Q: The target is UPF0201 protein B9Q02_02305, from Candidatus Marsarchaeota group 1.

Target sequence: MNLTNDVNAPPTNVKIRVETKVYVTEEVEKVKSAIYAIFDKLDLNYTQPKNNDEYGVLFGEAEGVDALAKLRQTLRRQKTLDAARSYLLRGLSESGFRFELNKQAAYAGWAVFCSDSSESPLGSISVSVECDNPMSVIDWLATPTIDGVPIDELGKRNIKRKTVKGGKETELFDDF

Starting minibinder: EIKIIWFNARSPEDMKKIAKSLAKALKEQFGFSEKEARELTKLFLKEAPEAAEEFLKKKLKKKQ

This is the structural model for those sequences.
């Protein structure tokens, strides 16, 4: 992580592209729902299969990290930031980064990464992020953790959030 | 009949590959056991999102 990046400040100048195949055995509206369960602000367009192709294509673009806000929240809810960060870094380039998400999990609202689009017979949701500073976007999206706690939350986690759920226990140690 | 066909795999072989791939990813990314990953995979493939959400809530509470 670049220690000068403010992981609480949204990165700027970001373009997001999302694409997935929709096989003839799938329902287009349900595949759209899978994408909308993870991403915001996309204007999805469907291209029908050509002649003998087994699949059509859903494609959408958005500008700004607002399109990634739901994904960011989802990764924190799932507590999978470290795994997500690993996958995002694997797709890093000078002009952005790329990653793949499982379609079946996305339909249920879960962000589960794939190694590549061929990992599953029905493909994956392919995501491309174009930006000037890819590491700042990755640090914001999949923030590094210490003991499972995102580093931007270390000073903000406090004891009173736990007293309601667990009586008077013990999360005290996690905050220190 | 349980309706599990929104993605309707092209063959039983494809269904098995989809399930195997997803269960492996769940183990690696969420730290689930083999049994847990297989159970959650079935919930995803049967379009049981409420049950999948309850599964996650239970596991995240135990991590705390």
């Amino acid at each position: 992580m670049n220690l000068t990046n403010d992981v609480n400040a949204p990165p700027t100048n970001v373009k997001i592209r999302v694409e997935t195949k929709v096989y003839v055995t799938e329902e287009v509206e349900k595949v759209k729902s899978a994408i909308y369960a993870i991403f915001d602000k996309l204007d999805l367009n469907y291209t029908q299969p050509k002649n003998n192709d087994e699949y059509g294509v859903l494609f959408g673009e958005a500008e700004g990290v607002d399109a990634l806000a739901k994904l960011r929240q989802t990764l924190r809810r799932q507590k999978t930031l470290d795994a997500a960060r690993s996958y995002l870094l694997r797709g890093l380039s000078e002009s952005g980064f790329r990653f793949e998400l499982n379609k079946q999990a996305a339909y249920a609202g879960w962000a589960v990464f794939c190694s590549d689009s061929s990992e599953s017979p029905l493909g994956s949701i392919s995501v491309s992020v174009e930006c000037d500073n890819p590491m700042s976007v990755i640090d914001w999206l999949a923030t590094p953790t210490i003991d499972g706690v995102p580093i931007d939350e270390l000073g903000k986690r406090n004891i009173k959030r736990k007293t309601v759920k667990g009586g008077k226990e013990t999360e005290l140690f996690d905050d220190f | 009949e349980i309706k599990i066909i929104w993605f309707n795999a092209r063959s039983p072989e494809d269904m098995k590959k989809i399930a195997k791939s997803l269960a492996k990813a769940l183990k690696e990314q969420f730290g689930f056991s083999e049994k847990e990953a297989r159970e959650l995979t079935k919930l995803f493939l049967k379009e049981a999102p409420e049950a999948a959400e309850e599964f996650l809530k239970k596991k995240l509470k135990k991590k705390q």

A: All structures and outcomes here are a structural model's predictions, unverified by measurement.

Q: The first step puts Leu22→Pro, Leu26→Met, Leu40→Ile and Leu56→Arg into the starting binder, our template. Is predicted binding stronger or weaker?

A: Far weaker, with no reliable pose. In the template, Leu22 rests against target Asn102, while Leu40 and Leu56 pack against target Trp110. Proline may disrupt the first helix, and arginine brings charge to a hydrophobic contact, but their effects cannot be separated.

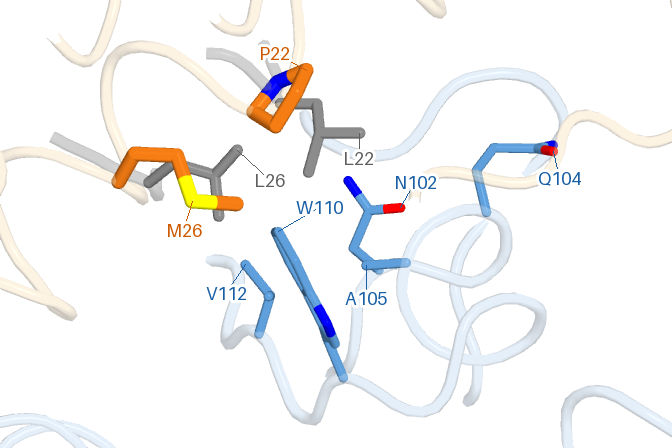
Leu22→Pro and Leu26→Met near target Asn102, Trp110 and Val112, with old side chains gray, new ones orange and target residues blue. These views use one predicted model apiece and draw its polar contacts as dashes; the description keeps to bonds found in a majority of the models.

Q: With Phe7→Lys, Gln29→Val, Leu45→Thr and Leu60→Tyr, does the binder gain or lose predicted affinity?

A: It loses a great deal, and its placement is uncertain. Valine cannot make the side-chain hydrogen bonds available to Gln29, which bonds to target Phe113's backbone. Lysine and threonine also make the groups facing target Gln104 more polar.

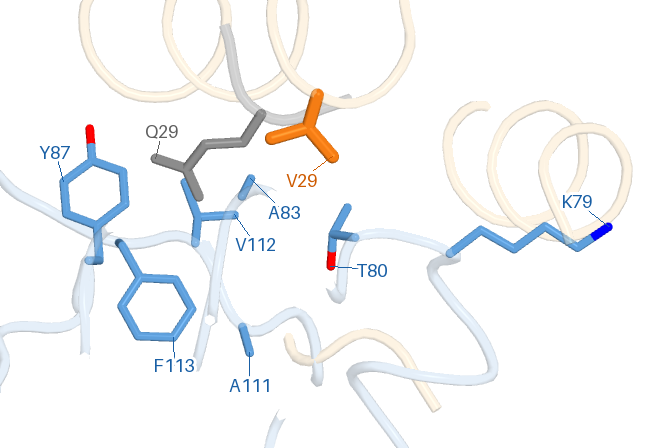
Gln29→Val overlaid on the template's pose, near target Ala83, Tyr87 and Phe113.

Q: Is a variant with Phe7→Gln, Leu56→Met, Lys57→Asp and Lys63→Arg expected to retain less affinity?

A: No, it holds more and becomes the template. Asp57 forms a salt bridge with target Arg77, which the like-charged lysine could not. Met56 keeps the contact with target Trp110, and binder Glu53 joins it there. Gln7 gives up phenylalanine's packing on target Gln104 and Leu122, and Arg63 makes no lasting contact. The charge pairing may help, though it is not isolated.

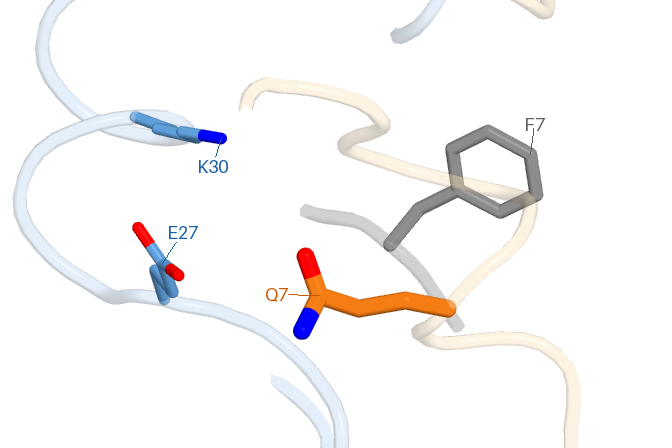
Phe7→Gln near target Glu27 and Lys30, with the old binder overlaid on the new pose.

Q: Do Asn8→Asp, Asp14→Glu and Leu60→Lys make modelled binding stronger or weaker?

A: Weaker. Asp8 keeps its backbone hydrogen bond to target Thr25 but loses asparagine's bond to that residue's backbone. Lys60 leaves target Gln78, while Glu14 still meets target Pro121. The salt bridges from binder Glu47 to target Lys30 and binder Glu53 to target Arg77 also disappear.

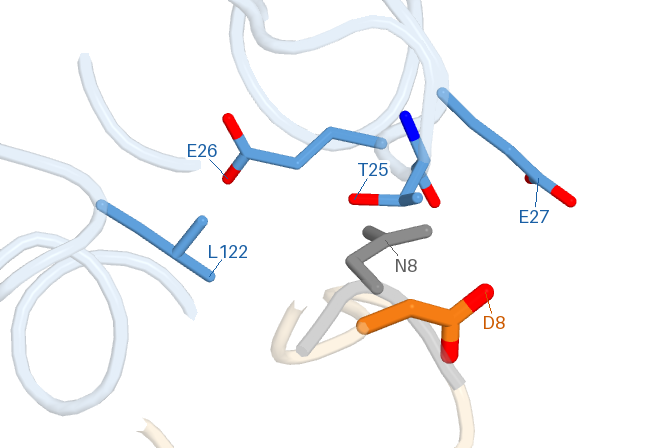
Asn8→Asp beside target Thr25, Glu26 and Glu27.

Q: Is affinity predicted to rise or fall with Ile4→Val, Ala9→Asp and Leu22→Phe?

A: It falls sharply. Phe22 presses on target Asn102, which leucine only grazes in this template, yet the first helix loses contacts with target Pro121 and Leu122. The larger ring may displace the helix. Asp9 also loses alanine's faint touch on target Leu122, while Val4 stays peripheral.

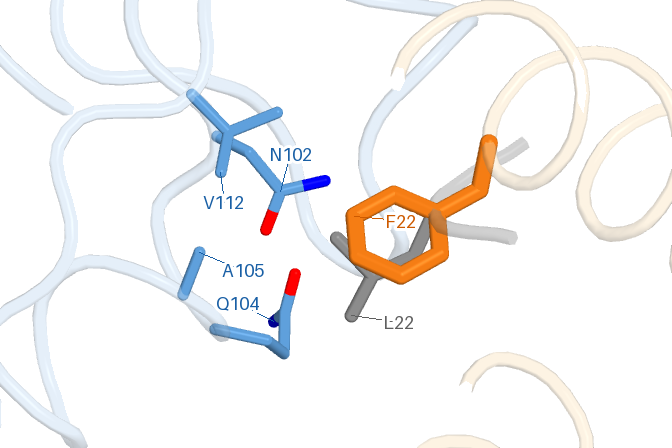
Leu22→Phe near target Asn102, Gln104, Ala105 and Val112.

Q: Do Ile5→Tyr, Arg10→Gln and Glu53→Met leave less predicted affinity?

A: Yes, much less. Gln10 loses arginine's salt bridge to target Glu54, hydrogen bond to target Pro121's backbone and packing on target Tyr23. Met53 cannot pair with target Arg77, and Tyr5 loses isoleucine's contact with target Gln104.

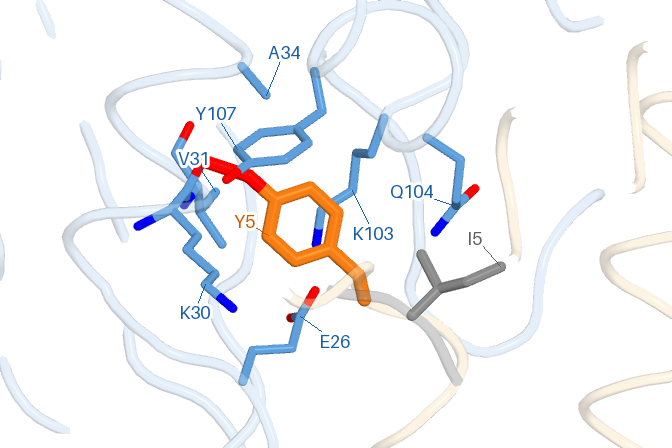
Ile5→Tyr near target Lys30, Gln104 and Tyr107.

Q: Stronger or weaker predicted binding for Lys3→Tyr, Ile5→His, Ala9→Ile and Gln29→Phe?

A: Weaker. Phe29 spreads across the target patch around Ala83 and Tyr87, and Ile9 reaches target Leu122. However, the hydrogen bond to target Phe113 is gone, His5 leaves target Gln104, and Tyr3 stays out of contact. The added packing apparently fails to repay the losses.

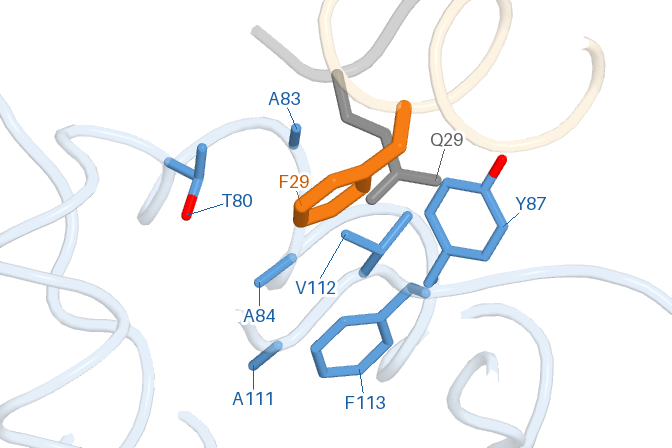
Gln29→Phe beside target Ala83, Tyr87, Val112 and Phe113.

Q: Do Gln7→Phe, Asn8→Asp and Leu60→Lys gain or lose computed affinity?

A: They lose it. Phe7 packs against target Glu26 and Leu122, but Asp8 has no hydrogen bond to target Thr25. Lys60 shifts from target Gln78 to Phe176, and both salt bridges to target Arg77 vanish. Asp8 and Lys60 also appear together in step 4, so either could be costly.

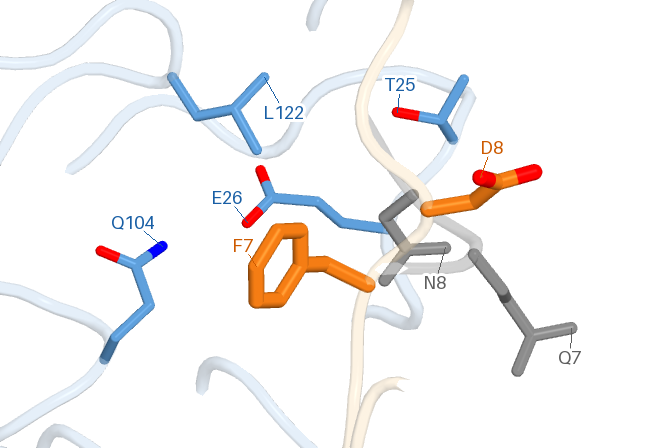
Gln7→Phe and Asn8→Asp near target Thr25, Glu26 and Leu122, with the old binder overlaid on the new pose.

Q: Would Ile18→Leu, Phe30→Ser and Glu47→Ser be expected to retain less affinity?

A: Yes, far less. Leu18 keeps target Pro121 but misses Gln104 and Leu122, suggesting that isoleucine's branching fits better. Little Ser30 cannot replace the ring lying against target Gln78, Thr80 and Val112. Ser47 still touches target Tyr107 but has no charge to pair with target Lys30.

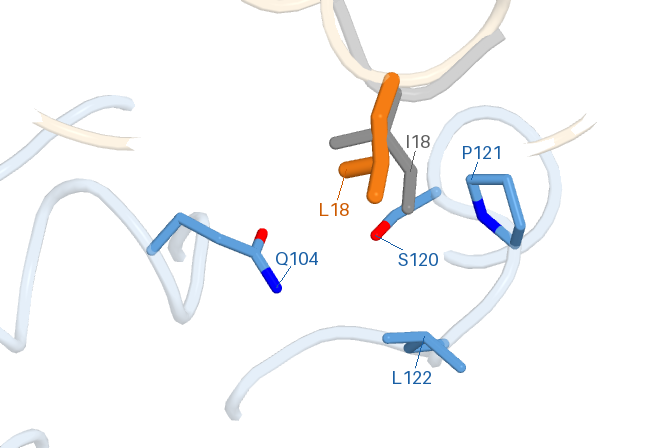
Ile18→Leu beside target Gln104, Pro121 and Leu122.

Q: With Glu1→Asp, Leu22→Tyr and Phe44→Met, is predicted binding stronger or weaker?

A: Much weaker. Met44 keeps target Trp110 but loses Ala105 and Ala108, and Tyr22 now packs against target Ala105. Binder Leu45 and Glu47 lose their contacts, while position 1 remains uninvolved. As in step 5, a ring at position 22 may crowd the interface.

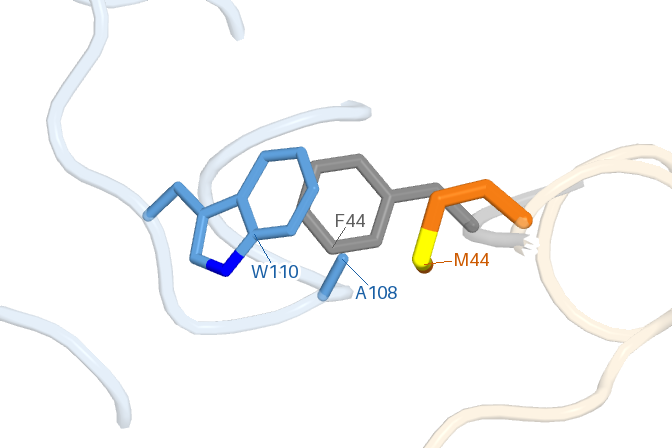
Phe44→Met near target Ala108 and Trp110, with the old binder overlaid on the new pose.

Q: Does modelled affinity rise or fall with Ile5→Met, Leu22→Glu and Phe30→Met?

A: It falls steeply, and no dependable pose emerges. Glu22 puts a charge where leucine sits near target Ala105 and Val112, and Met30 replaces a flat packing surface with a flexible chain. Either could hurt, as could changing Ile5 against target Gln104.

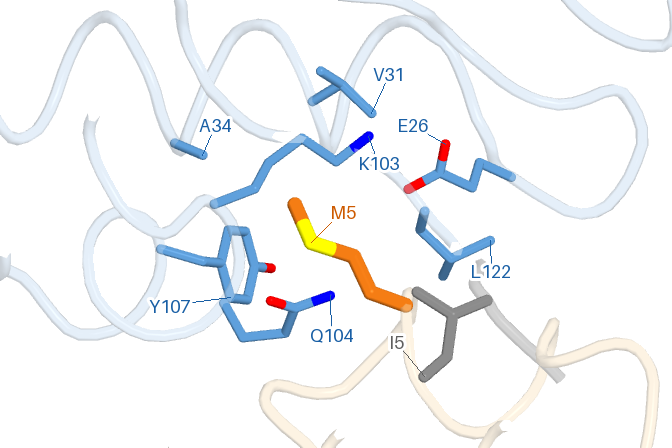
Ile5→Met near target Val31, Gln104 and Tyr107.

Q: Is less affinity predicted for Ile4→Arg, Asp14→Glu and Gln29→Leu?

A: Yes, less. Leu29 packs against target Thr80, Ala83 and Val112 but loses the hydrogen bond to target Phe113, as Phe29 does. That bond may matter more than hydrophobicity here. Arg4 and Glu14 keep their predecessors' contacts, while binder Glu53 loses target Arg77 and Trp110.

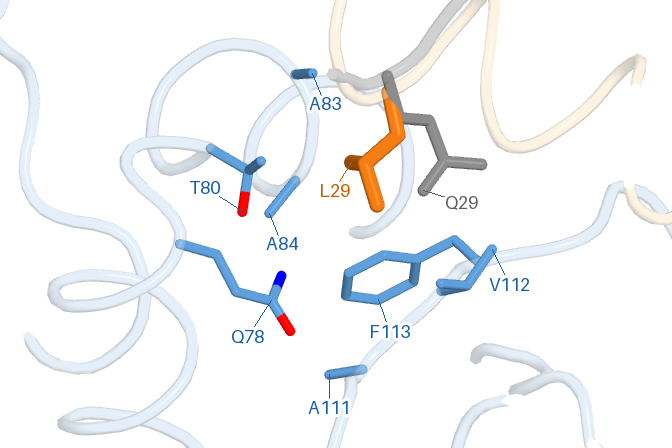
Gln29→Leu beside target Thr80, Ala83, Val112 and Phe113.

Q: Do Asn8→Ser, Glu47→Pro and Pro49→Phe strengthen or weaken predicted binding?

A: They weaken it greatly. The pose shifts, and none of the new residues holds a contact. The binder loses its hydrogen bonds to target Thr25, its salt bridge to target Lys30 and Pro49's packing on target Ala108. Moving a proline may also reshape the turn into the third helix.

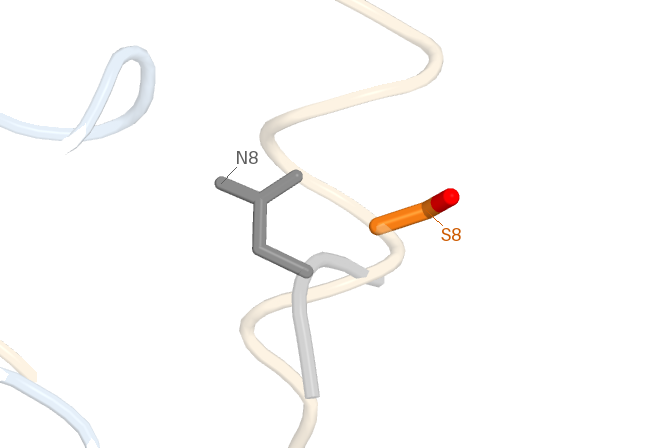
Asn8→Ser with the old binder overlaid on the new pose and no target residue close enough to draw.

Q: Is a gain or loss of affinity expected from Arg10→Leu, Glu47→Leu, Pro49→Tyr and Glu53→Val?

A: A large loss, again with a shifted pose. Hydrophobic replacements remove the salt bridges to target Glu54, Lys30 and Arg77. Leu10 finds target Leu122, but Leu47 makes only glancing contact, and Tyr49 and Val53 make none that lasts.

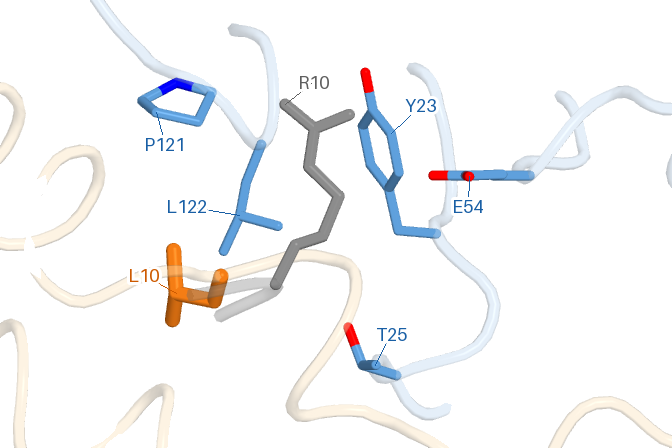
Arg10→Leu near target Tyr23, Glu54, Pro121 and Leu122.

Q: Do Phe44→Asp, Leu45→Ile, Glu47→Phe and Asp57→Asn retain less predicted affinity?

A: Yes, much less. Asp44 abandons target Trp110, and its charge probably suits this hydrophobic patch poorly. Ile45 only brushes target Gln104, Phe47 loses target Lys30 and Tyr107, and Asn57 reduces the salt bridge with target Arg77 to a hydrogen bond.

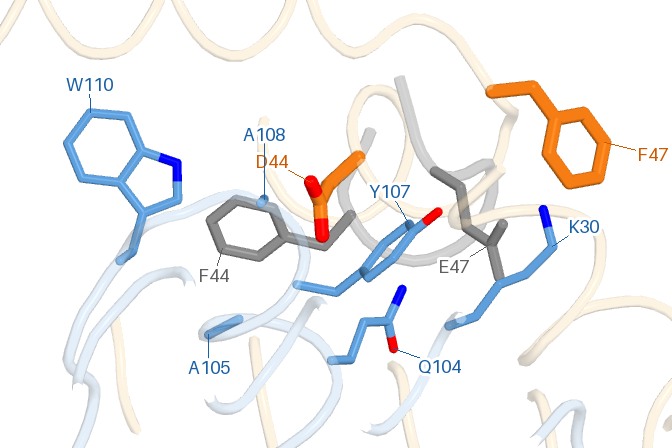
Phe44→Asp and Glu47→Phe near target Lys30, Tyr107, Ala108 and Trp110.

Q: Is computed binding stronger or weaker with Ile2→Trp, Lys3→Tyr, Lys17→Leu and Phe30→His?

A: Far weaker, with no trustworthy placement. Positions 2 and 3 have no stable target contact in the template, whereas Lys17 lies against target Pro121 and Phe30 against target Gln78, Thr80 and Val112. Histidine, smaller and more polar, may fill that site poorly.

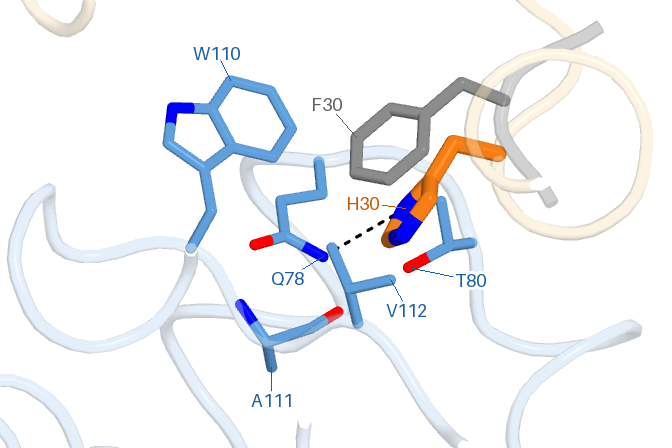
Phe30→His near target Gln78, Thr80 and Val112.

Q: Do Asp14→Glu, Phe44→Val and Lys59→Leu gain or lose predicted affinity?

A: They gain it, and this variant becomes the template. Val44 trades target Ala105 and Ala108 for Gln104 while keeping Trp110. Binder Leu40 and Ala52 now also reach that tryptophan, perhaps because valine leaves room, although binder Glu53 loses its salt bridge. Glu14 still meets target Pro121 and also appears in variants predicted to be weaker. Leu59 has no stable target contact, so the contacts cannot explain any part it plays.

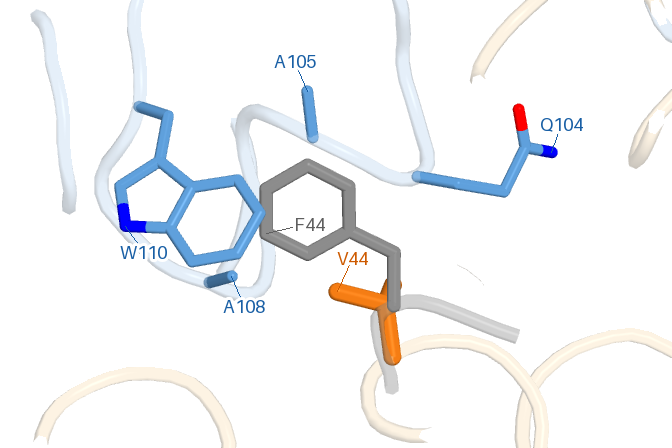
Phe44→Val beside target Gln104, Ala105, Ala108 and Trp110.

Q: Which design is best overall?

A: That one, with a confidently modelled interface and far stronger predicted binding than the start. It carries Phe7→Gln, Leu56→Met, Lys57→Asp and Lys63→Arg from step 3, plus Asp14→Glu, Phe44→Val and Lys59→Leu from step 17.

Final sequence: EIKIIWQNARSPEEMKKIAKSLAKALKEQFGFSEKEARELTKLVLKEAPEAAEEFMDKLLKKRQ

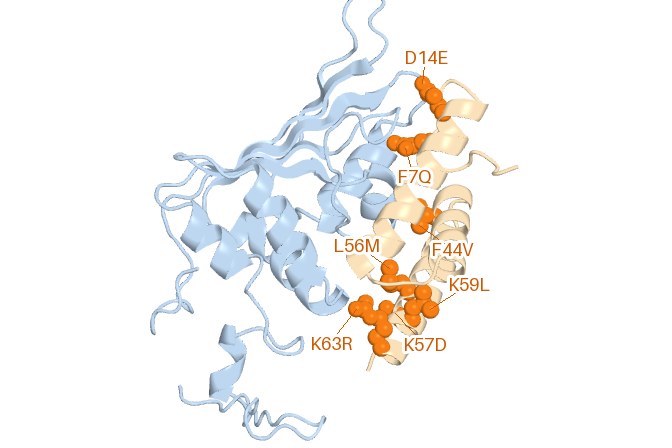
The final complex, with the target pale blue, the binder pale orange and side chains that differ from the start as orange spheres.

Q: What does this target want from a binder?

A: The predictions favor hydrophobic side chains around target Trp110, supplied by binder Leu26, Leu40, Val44, Ala52 and Met56. They also favor keeping binder Phe30 against target Gln78, Thr80 and Val112, Ile18 against target Pro121 and Leu122, and Leu45 against target Gln104. Binder Trp6, never varied, packs among target Lys30, Val31, Lys103, Gln104 and Tyr107.

Around this packing, they favor specific polar partners: binder Asn8 for target Thr25, Arg10 for target Glu54, Gln29 for target Phe113's backbone and Glu47 for target Lys30. In the final model, binder Gln7 also hydrogen-bonds to target Glu26 and Gln104. Salt bridges to target Arg77 seem less essential, since that model has none.

The predictions disfavor rings, proline or glutamate at binder position 22, replacing Phe30, aspartate at 44, and hydrophobic replacements for Arg10, Gln29 or Glu47. Because every step combines substitutions, each preference is an inference.